# Shaping a nanobody against a bacterial DUF3791 protein

The target is a bacterial protein containing a DUF3791 domain, and the sequence here may be just one domain of it.

Target sequence: MNANPILLQKKYARVIEAFAQKAGLTLDNALDYFYHSEVYRLVREGVSDMHCMSDAYLADELMEEYQNG

The binder is a nanobody of 124 residues, with three variable loops, CDR1 to CDR3. Numbering runs sequentially along each chain rather than by an antibody scheme.

Starting nanobody: QVQLQESGGGLVQPGGSLRLSCAASGRNFKYYDMGWFRQAPGKGREFVASITADGGSTDYTDSVKGRFTISRDNAKNTMYLQMNNLKPEDTATYYCARIDYSFSGGYGSVADHWGQGTQVTVSS

Predicted starting complex, target first:
């Protein structure tokens, strides 16, 4: 078992929850937005160290994307 | 990039304690979720414990809960693993790593960039 999907799922849940609070969204809407976002793509693909950044950093990036797009 | 150096391993009797340290270089340590992993001879590398960048959330594999405590000091760029009530099955090489959440290559994240590790031997 080379991957730890539980750590990944817990990471994404924390980021989505923080984003939902910032944006005033339901968790379902925040989840849907996150998985279609550029932030998610960058984390998934390991671009510019996004894949290693803290929950707060990623939630702030996601909020900035949400506000600009 | 971050460079990581494990230390604090040794030989200990069952029931004993050790404290591992993971010294990080580079300026972005405070932004990384970090973890401890271990590998016993003839086995795959397994997750032991993780801690979020701010120290606010931790996770442990079931076999070490209540015995091991992960912590970090971001001012010192250091992560720790306090290991109490050590058992022979804890014998392994212990590695620290930043948690890699990418799916590069189609797999979920665990950790990348493994160093030499620090040996923990629990011998009756």
């Amino acid at each position: 078992m080379n991957a730890n999907p539980i750590l990944l799922q817990k990471k994404y849940a924390r980021v989505i929850e923080a984003f939902a609070q910032k944006a005033g969204l339901t968790l379902d809407n925040a989840l849907d937005y996150f998985y279609h976002s550029e932030v998610y793509r960058l984390v998934r693909e390991g671009v510019s160290d996004m894949h290693c950044m803290s929950d707060a950093y990623l939630a702030d990036e996601l909020m900035e994307e949400y506000q600009n797009g | 990039q971050v460079q990581l150096q494990e230390s604090g391993g040794g030989l200990v009797q069952p029931g004993g304690s050790l404290r591992l340290s993971c010294a990080a270089s580079g300026r972005n340590f405070k932004y990384y979720d970090m973890g401890w992993f271990r590998q016993a001879p003839g086995k795959g590398r397994e997750f032991v414990a993780s801690i979020t960048a701010d120290g606010g959330s931790t996770d442990y594999t079931d076999s070490v809960k209540g015995r091991f405590t992960i912590s970090r000091d971001n001012a010192k760029n250091t992560m720790y693993l306090q290991m109490n009530n050590l058992k022979p099955e804890d014998t392994a090489t212990y590695y620290c790593a930043r948690i890699d959440y990418s799916f590069s290559g189609g797999y979920g994240s665990v950790a990348d960039h493994w160093g030499q590790g620090t040996q923990v031997t629990v011998s009756s």

The site combines helical target residues, including Leu7, Lys11, Arg14 and Arg44, with loop residues such as Asp49 and His51 to Ser54. Every structure and effect described here comes from prediction, with nothing measured. Each step is compared with the baseline, the best design so far. At first that is the starting nanobody, which the model cannot place confidently on the target.

## CDR3 and its neighboring loops

What happens with S50F + Y101L + F103W, one replacement in CDR2 and two in CDR3? The variant comes out behind in the prediction. Neither design has a reliable placement, so contacts cannot explain the difference, and the baseline stays.

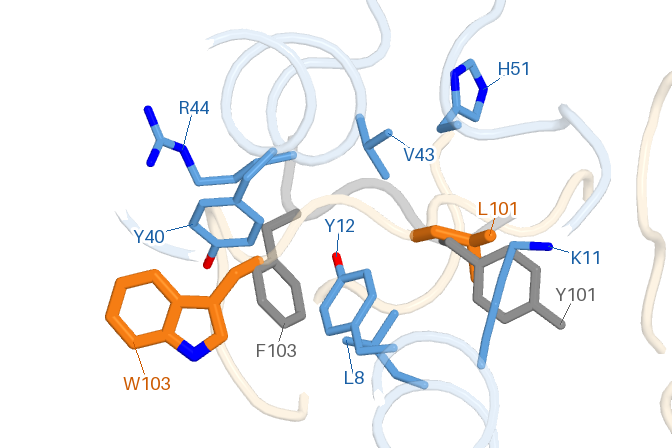
Y101L and F103W near the target's Leu8, Tyr40 and His51, with old side chains gray, new ones orange and target residues blue. Dashes in these pictures mark polar contacts in a single prediction; the discussion ignores those that don't recur across predictions.

How does Y31F + A53Y + F103H, which touches all three loops, fare? Predicted binding is reduced. The set removes a hydroxyl, adds a ring and makes another ring more polar, but the placement remains too uncertain to interpret.

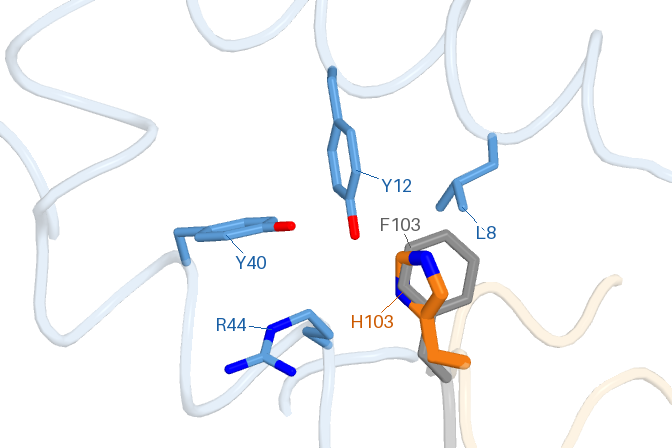
F103H with the target's Leu8, Tyr12, Tyr40 and Arg44.

What about rearranging the nanobody's negative charges with D33Y + D100S + Y101D? This is computed to be unfavorable. Two aspartates go and one arrives, still without a dependable binding arrangement, so the starting design remains the baseline.

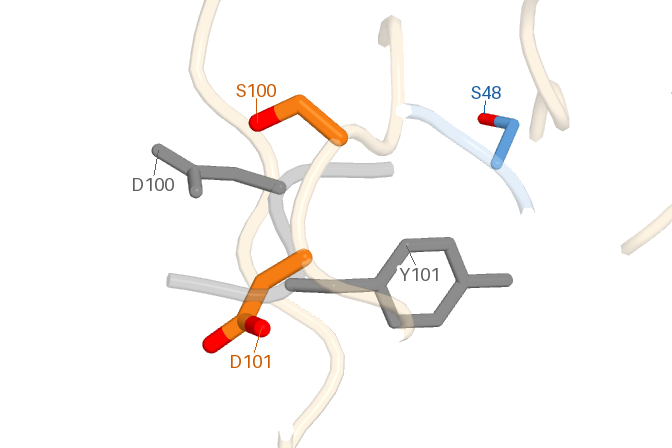
Y101D and D100S near the target's Ser48, with the old binder laid onto the new pose.

And I99F + Y101W + F103P, all in CDR3? Predicted binding is improved, and a well-defined complex appears. The nanobody's Phe99 rests on the target's Leu7, and its Pro103 lies against Tyr40 and Arg44. Its Trp101 nestles among the target's Leu7, Leu8, Lys11 and His51, with hydrogen bonds involving the backbone to Tyr12 and His51.

A broad indole ring plausibly suits these leucines and the lysine's hydrocarbon stem, while proline may stiffen the loop. The three replacements share the credit, and all enter the baseline.

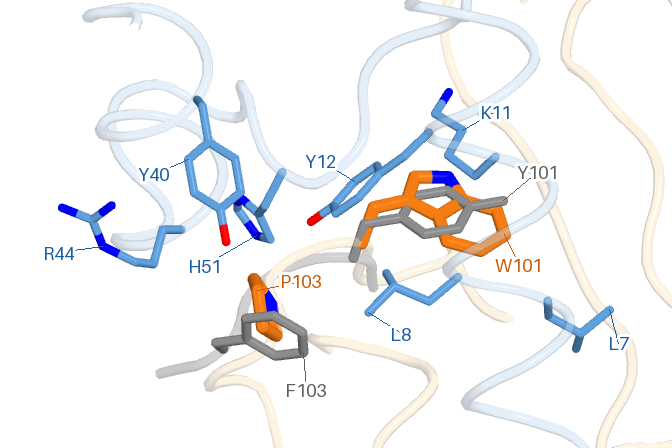
Y101W and F103P among the target's Leu7, Leu8, Lys11, Tyr12, Tyr40, Arg44 and His51.

## The faces around target Leu7 and His51

What follows from S57G + F99I + W101Y, which restores two original residues? The design comes out far behind in the prediction, with no clear placement. The nanobody's Ser57 only grazes the target's Arg14 in the baseline, so losing Phe99 and Trp101, both against the target's Leu7, is the likelier cause.

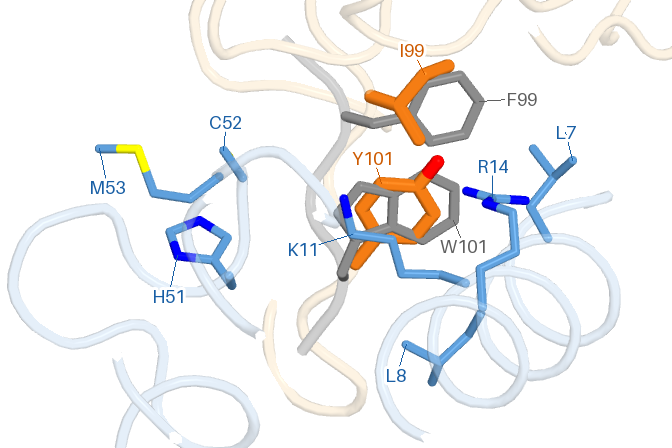
W101Y and F99I near the target's Leu7, Leu8, Lys11 and His51.

How does T52Q + W101E + G108S compare? Predicted binding is sharply reduced, and the complex becomes uncertain. The nanobody's Thr52 and Gly108 have only marginal contacts to lose. Glutamate at 101 might seem a partner for the target's Lys11, but it probably cannot cover the neighboring leucines as tryptophan does.

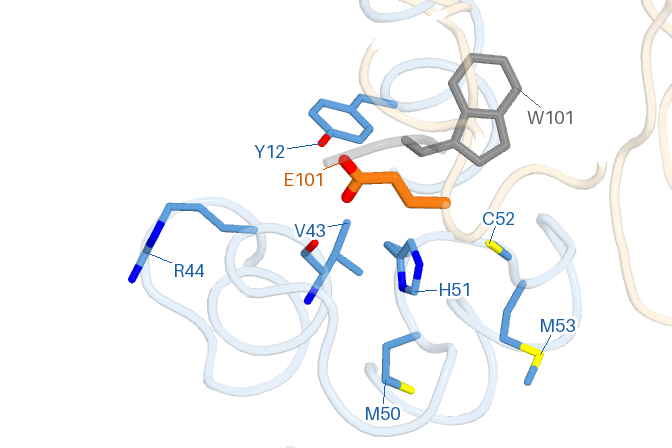
W101E near the target's Tyr12, Val43 and His51, with the variant laid onto the earlier design's pose.

What does the chemically milder T52S + W101Y + S102V do? It is computed to be strongly unfavorable, again without a settled position. Phe99 and Pro103 remain, which suggests that tyrosine's smaller ring is a poor substitute at 101. However, the nanobody's Ser102, which lies against the target's Arg44, changes too.

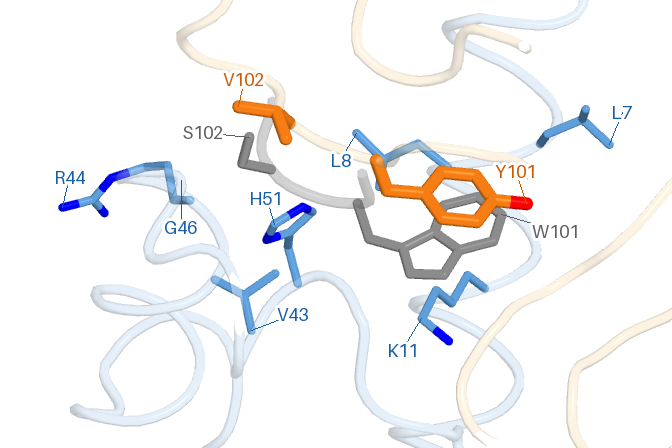
W101Y and S102V near the target's Leu7, Lys11, Arg44 and His51.

Where does Y31L + S57R + D100P lead? The variant falls far behind in the prediction and cannot be placed reliably, despite keeping Trp101. In the baseline, the nanobody's Tyr31 forms a backbone hydrogen bond with the target's Ser54, and its Asp100 touches His51. Proline at 100 could distort CDR3, and arginine at 57 could repel the target's Arg14, but neither explanation is tested alone.

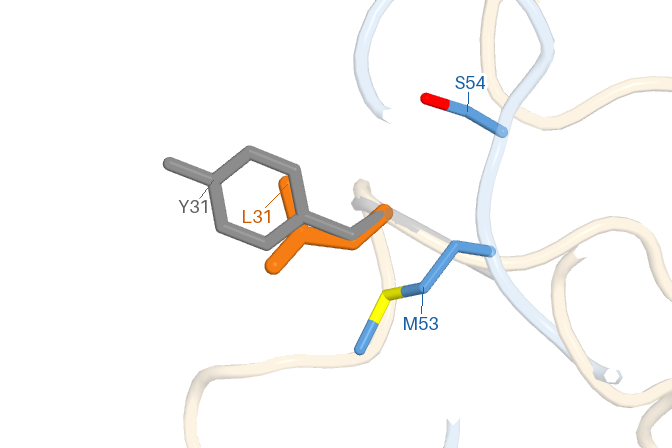
Y31L beside the target's Met53 and Ser54, with the variant laid onto the earlier design's pose.

What is the effect of Y32F + W101Y + P103F? Predicted binding is greatly reduced, and no defined interface remains. The nanobody's Tyr32 hydrogen-bonds to the target's Asp49 and leans on Cys52 and Met53, and phenylalanine lacks its hydroxyl. The CDR3 reversions also give up the tryptophan and proline, so several losses may combine.

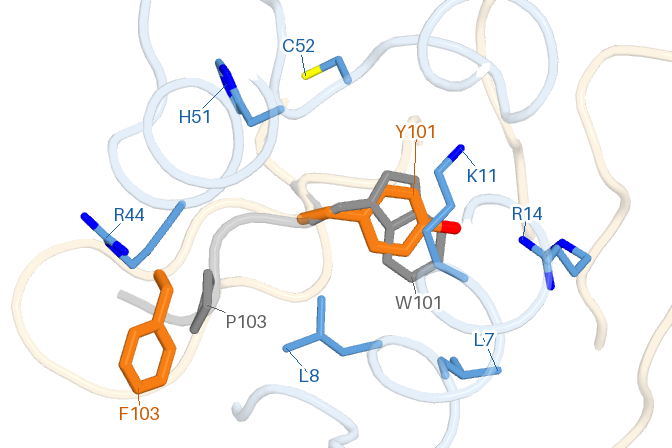
W101Y and P103F near the target's Leu7, Lys11, Arg44 and His51.

## CDR2 and the target's opening residues

How is T52K + D59W + F99K received? It is computed to be highly unfavorable, with no trustworthy placement. The nanobody's Asp59 forms a salt bridge with the target's Lys10, which tryptophan cannot make. The new lysines also add positive charge to a surface facing the target's Lys10, Lys11 and Arg14, a likely mismatch.

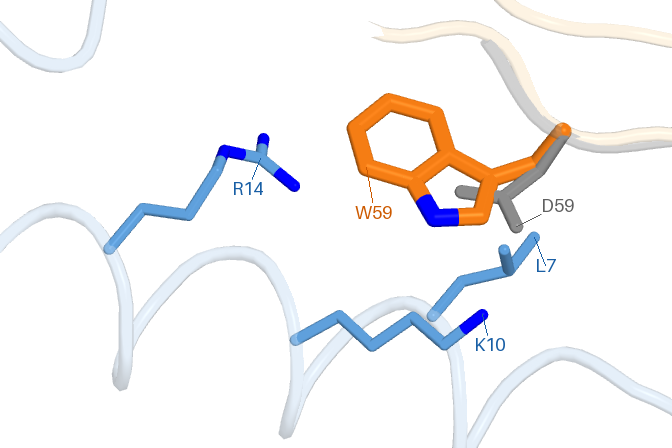
D59W near the target's Leu7, Lys10 and Arg14, with the variant laid onto the earlier design's pose.

What about Y32L + S50Y + W101L? This set comes out well behind in the prediction, by a large margin, and its position is unresolved. Leucine keeps nanobody positions 32 and 101 hydrophobic but offers less surface than either ring. Tyrosine at 50 might also crowd the target's Leu7, which the serine just brushes.

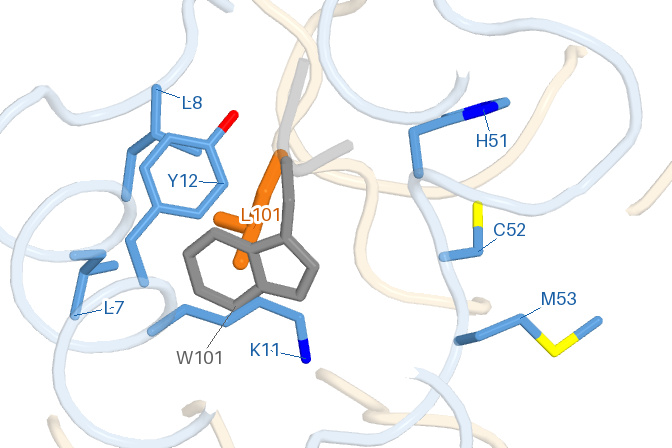
W101L among the target's Leu7, Leu8, Lys11, Tyr12 and His51.

What comes of adding bulk with T52I + Y107W + G108I? Predicted binding is reduced, and the placement turns uncertain. The nanobody's Thr52 only skims the target's Arg14 and Asp55, as Tyr107 and Gly108 do its Met1. Such faint contacts leave the result unexplained, though replacing glycine may restrict the loop's shape.

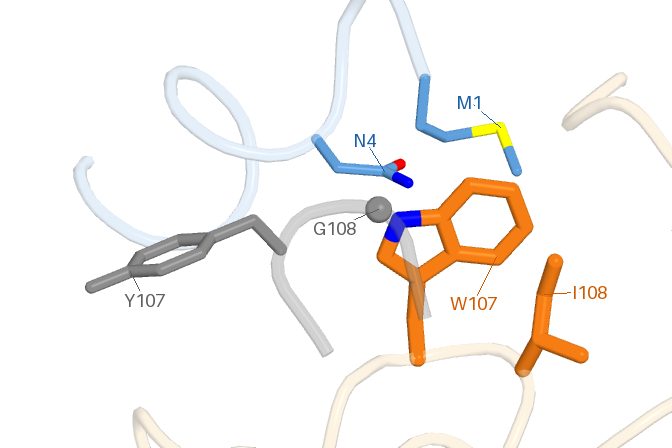
Y107W and G108I near the target's Met1 and Asn4, with the variant laid onto the earlier design's pose.

## CDR3 and target Arg44

What if tryptophan moves along the loop, in W101A + S102M + P103W? The change is computed to be strongly unfavorable, leaving no dependable complex. Alanine strips the ring from nanobody position 101, and both residues that meet the target's Arg44 change as well. A tryptophan two places along apparently does not compensate, and the baseline is still the design from step 4.

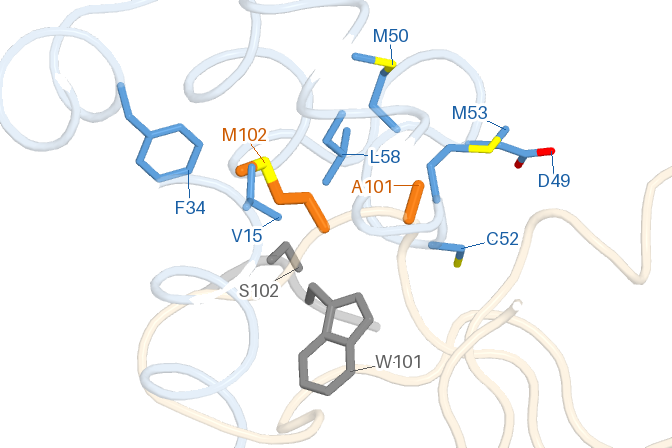
W101A and S102M near the target's Asp49, Cys52 and Met53, with the variant laid onto the earlier design's pose.

How does S57E + S102R + G106T turn out? Predicted binding is greatly improved. Where the nanobody's Ser102 meets only the target's Arg44, Arg102 also reaches Gly46 and His51, so its length may outweigh the like charge nearby.

The nanobody's Glu57 complements the charge of the target's Arg14 but, like the serine, only grazes it. Thr106 makes no lasting contact, and Tyr32 loses touch with the target's Met53. The added reach of Arg102 is a plausible but unisolated explanation, and all three replacements join the baseline.

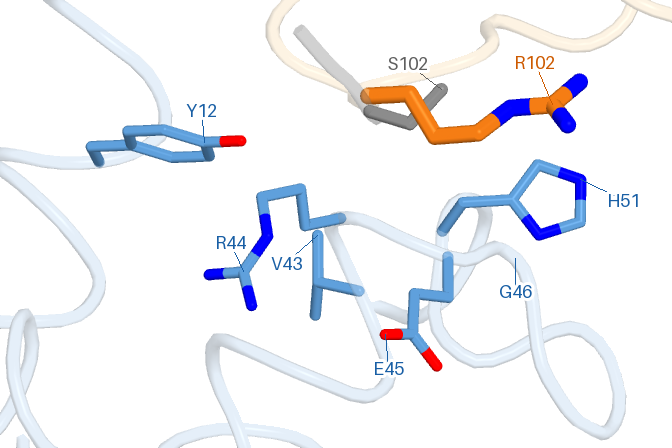
S102R with the target's Val43, Arg44, Gly46 and His51.

What does W101Y + R102I + G108A do to this baseline? The variant lands far behind in the prediction, with no firm placement. The nanobody's Gly108 has no stable target contact here, whereas Trp101 and Arg102 both press on the target's His51. Shrinking the two together probably removes much of the loop's hold.

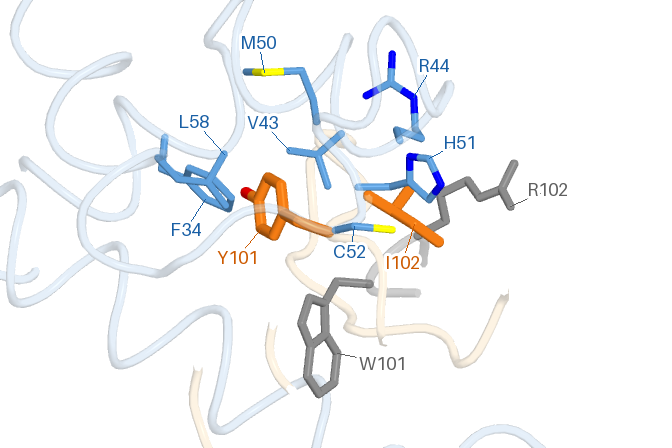
W101Y and R102I near the target's Val43, Arg44 and His51, with the variant laid onto the earlier design's pose.

## CDR1 and the stretch around target Ser54

How does Y31E + Y32K + A53S fare? Predicted binding is sharply reduced, although most local contacts survive. The nanobody's Glu31 keeps the backbone bond to the target's Ser54 and the contact with Tyr57, but loses Met53. Lys32 still meets the target's Cys52, and Ser53 its Ser54. Placing charges beside a fairly nonpolar patch may be costly, but the contacts alone do not explain so large a drop.

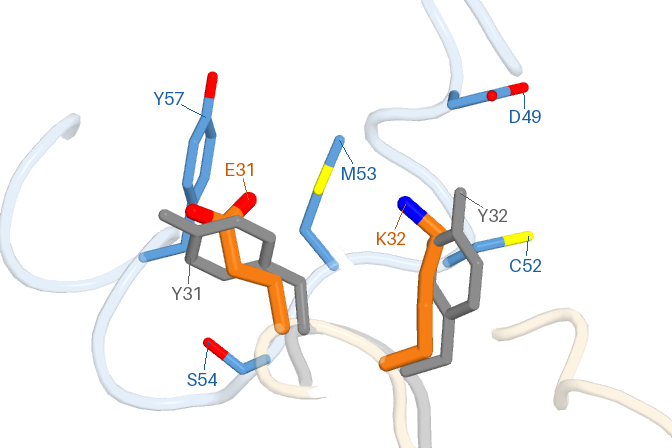
Y31E and Y32K near the target's Asp49, Cys52, Met53, Ser54 and Tyr57.

And what of Y31L + S109D + A111E? It comes out ahead in the prediction and becomes the baseline. The nanobody's Leu31 retains the backbone bond to the target's Ser54 and the contact with Tyr57. It gives up Met53, but Tyr32 regains that contact, and the nanobody's Asp33 adds a backbone hydrogen bond with the target's Cys52.

Asp109 loses the serine's faint touch on the target's Met1, and neither it nor Glu111 has a steady partner. Leucine may let CDR1 settle closer, or the added negative charge may help from a distance. Y31L also appears in the unfavorable step 8, so its effect cannot be read apart from its companions.

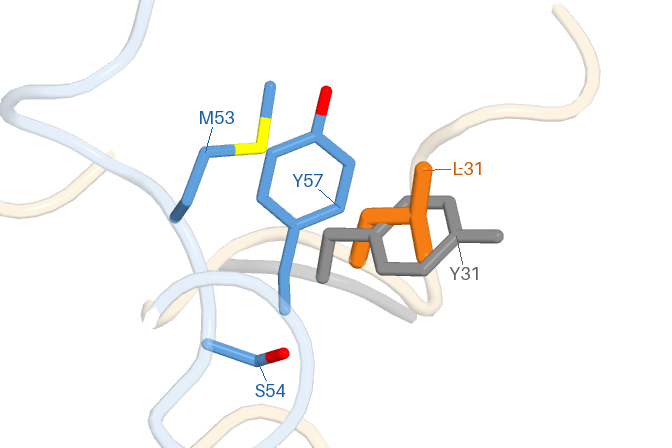
Y31L with the target's Met53, Ser54 and Tyr57.

## What this target wants from a binder

The best design combines steps 4, 14 and 17. It comes out far ahead of the start in the prediction, with a confidently modelled interface.

Final nanobody: QVQLQESGGGLVQPGGSLRLSCAASGRNFKLYDMGWFRQAPGKGREFVASITADGGETDYTDSVKGRFTISRDNAKNTMYLQMNNLKPEDTATYYCARFDWRPSGTYGDVEDHWGQGTQVTVSS

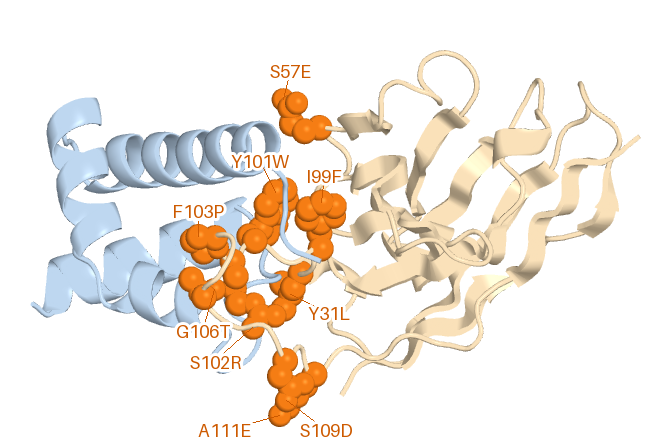
The whole final complex, with the target pale blue, the binder pale orange and side chains that differ from the start as orange spheres.

The predictions favor a large aromatic side chain at nanobody position 101, where tryptophan spans the target's Leu7, Leu8, Lys11, His51 and Cys52. Every variant with another residue there lacks a reliable placement, though none changes that position alone. Beside it, they favor a long arginine at 102 and a compact proline at 103, both against the target's Arg44. Phe99 is retained but has no clear target contact in the final model.

In CDR1, the favored design pairs an uncharged Leu31 against the target's Tyr57 with Tyr32 against Asp49, Cys52 and Met53. Backbone hydrogen bonds to the target's His51, Cys52 and Ser54 secure this stretch, while the framework's Phe37 and Phe47 cover the target's Met1 and Leu7.

Charges are largely complementary. The nanobody's Asp33, Asp59 and Arg98 form salt bridges with the target's Lys11, Lys10 and Asp49, respectively, and its Glu57 rests on Arg14. The match is imperfect, since Asp33 also lies near the target's Asp55.

On the evidence of grouped replacements, the predictions favor avoiding smaller residues at 101, proline at 100, charges at 31 and 32, extra bulk at 107 and 108, and positive residues facing the target's lysine- and arginine-bearing opening helix.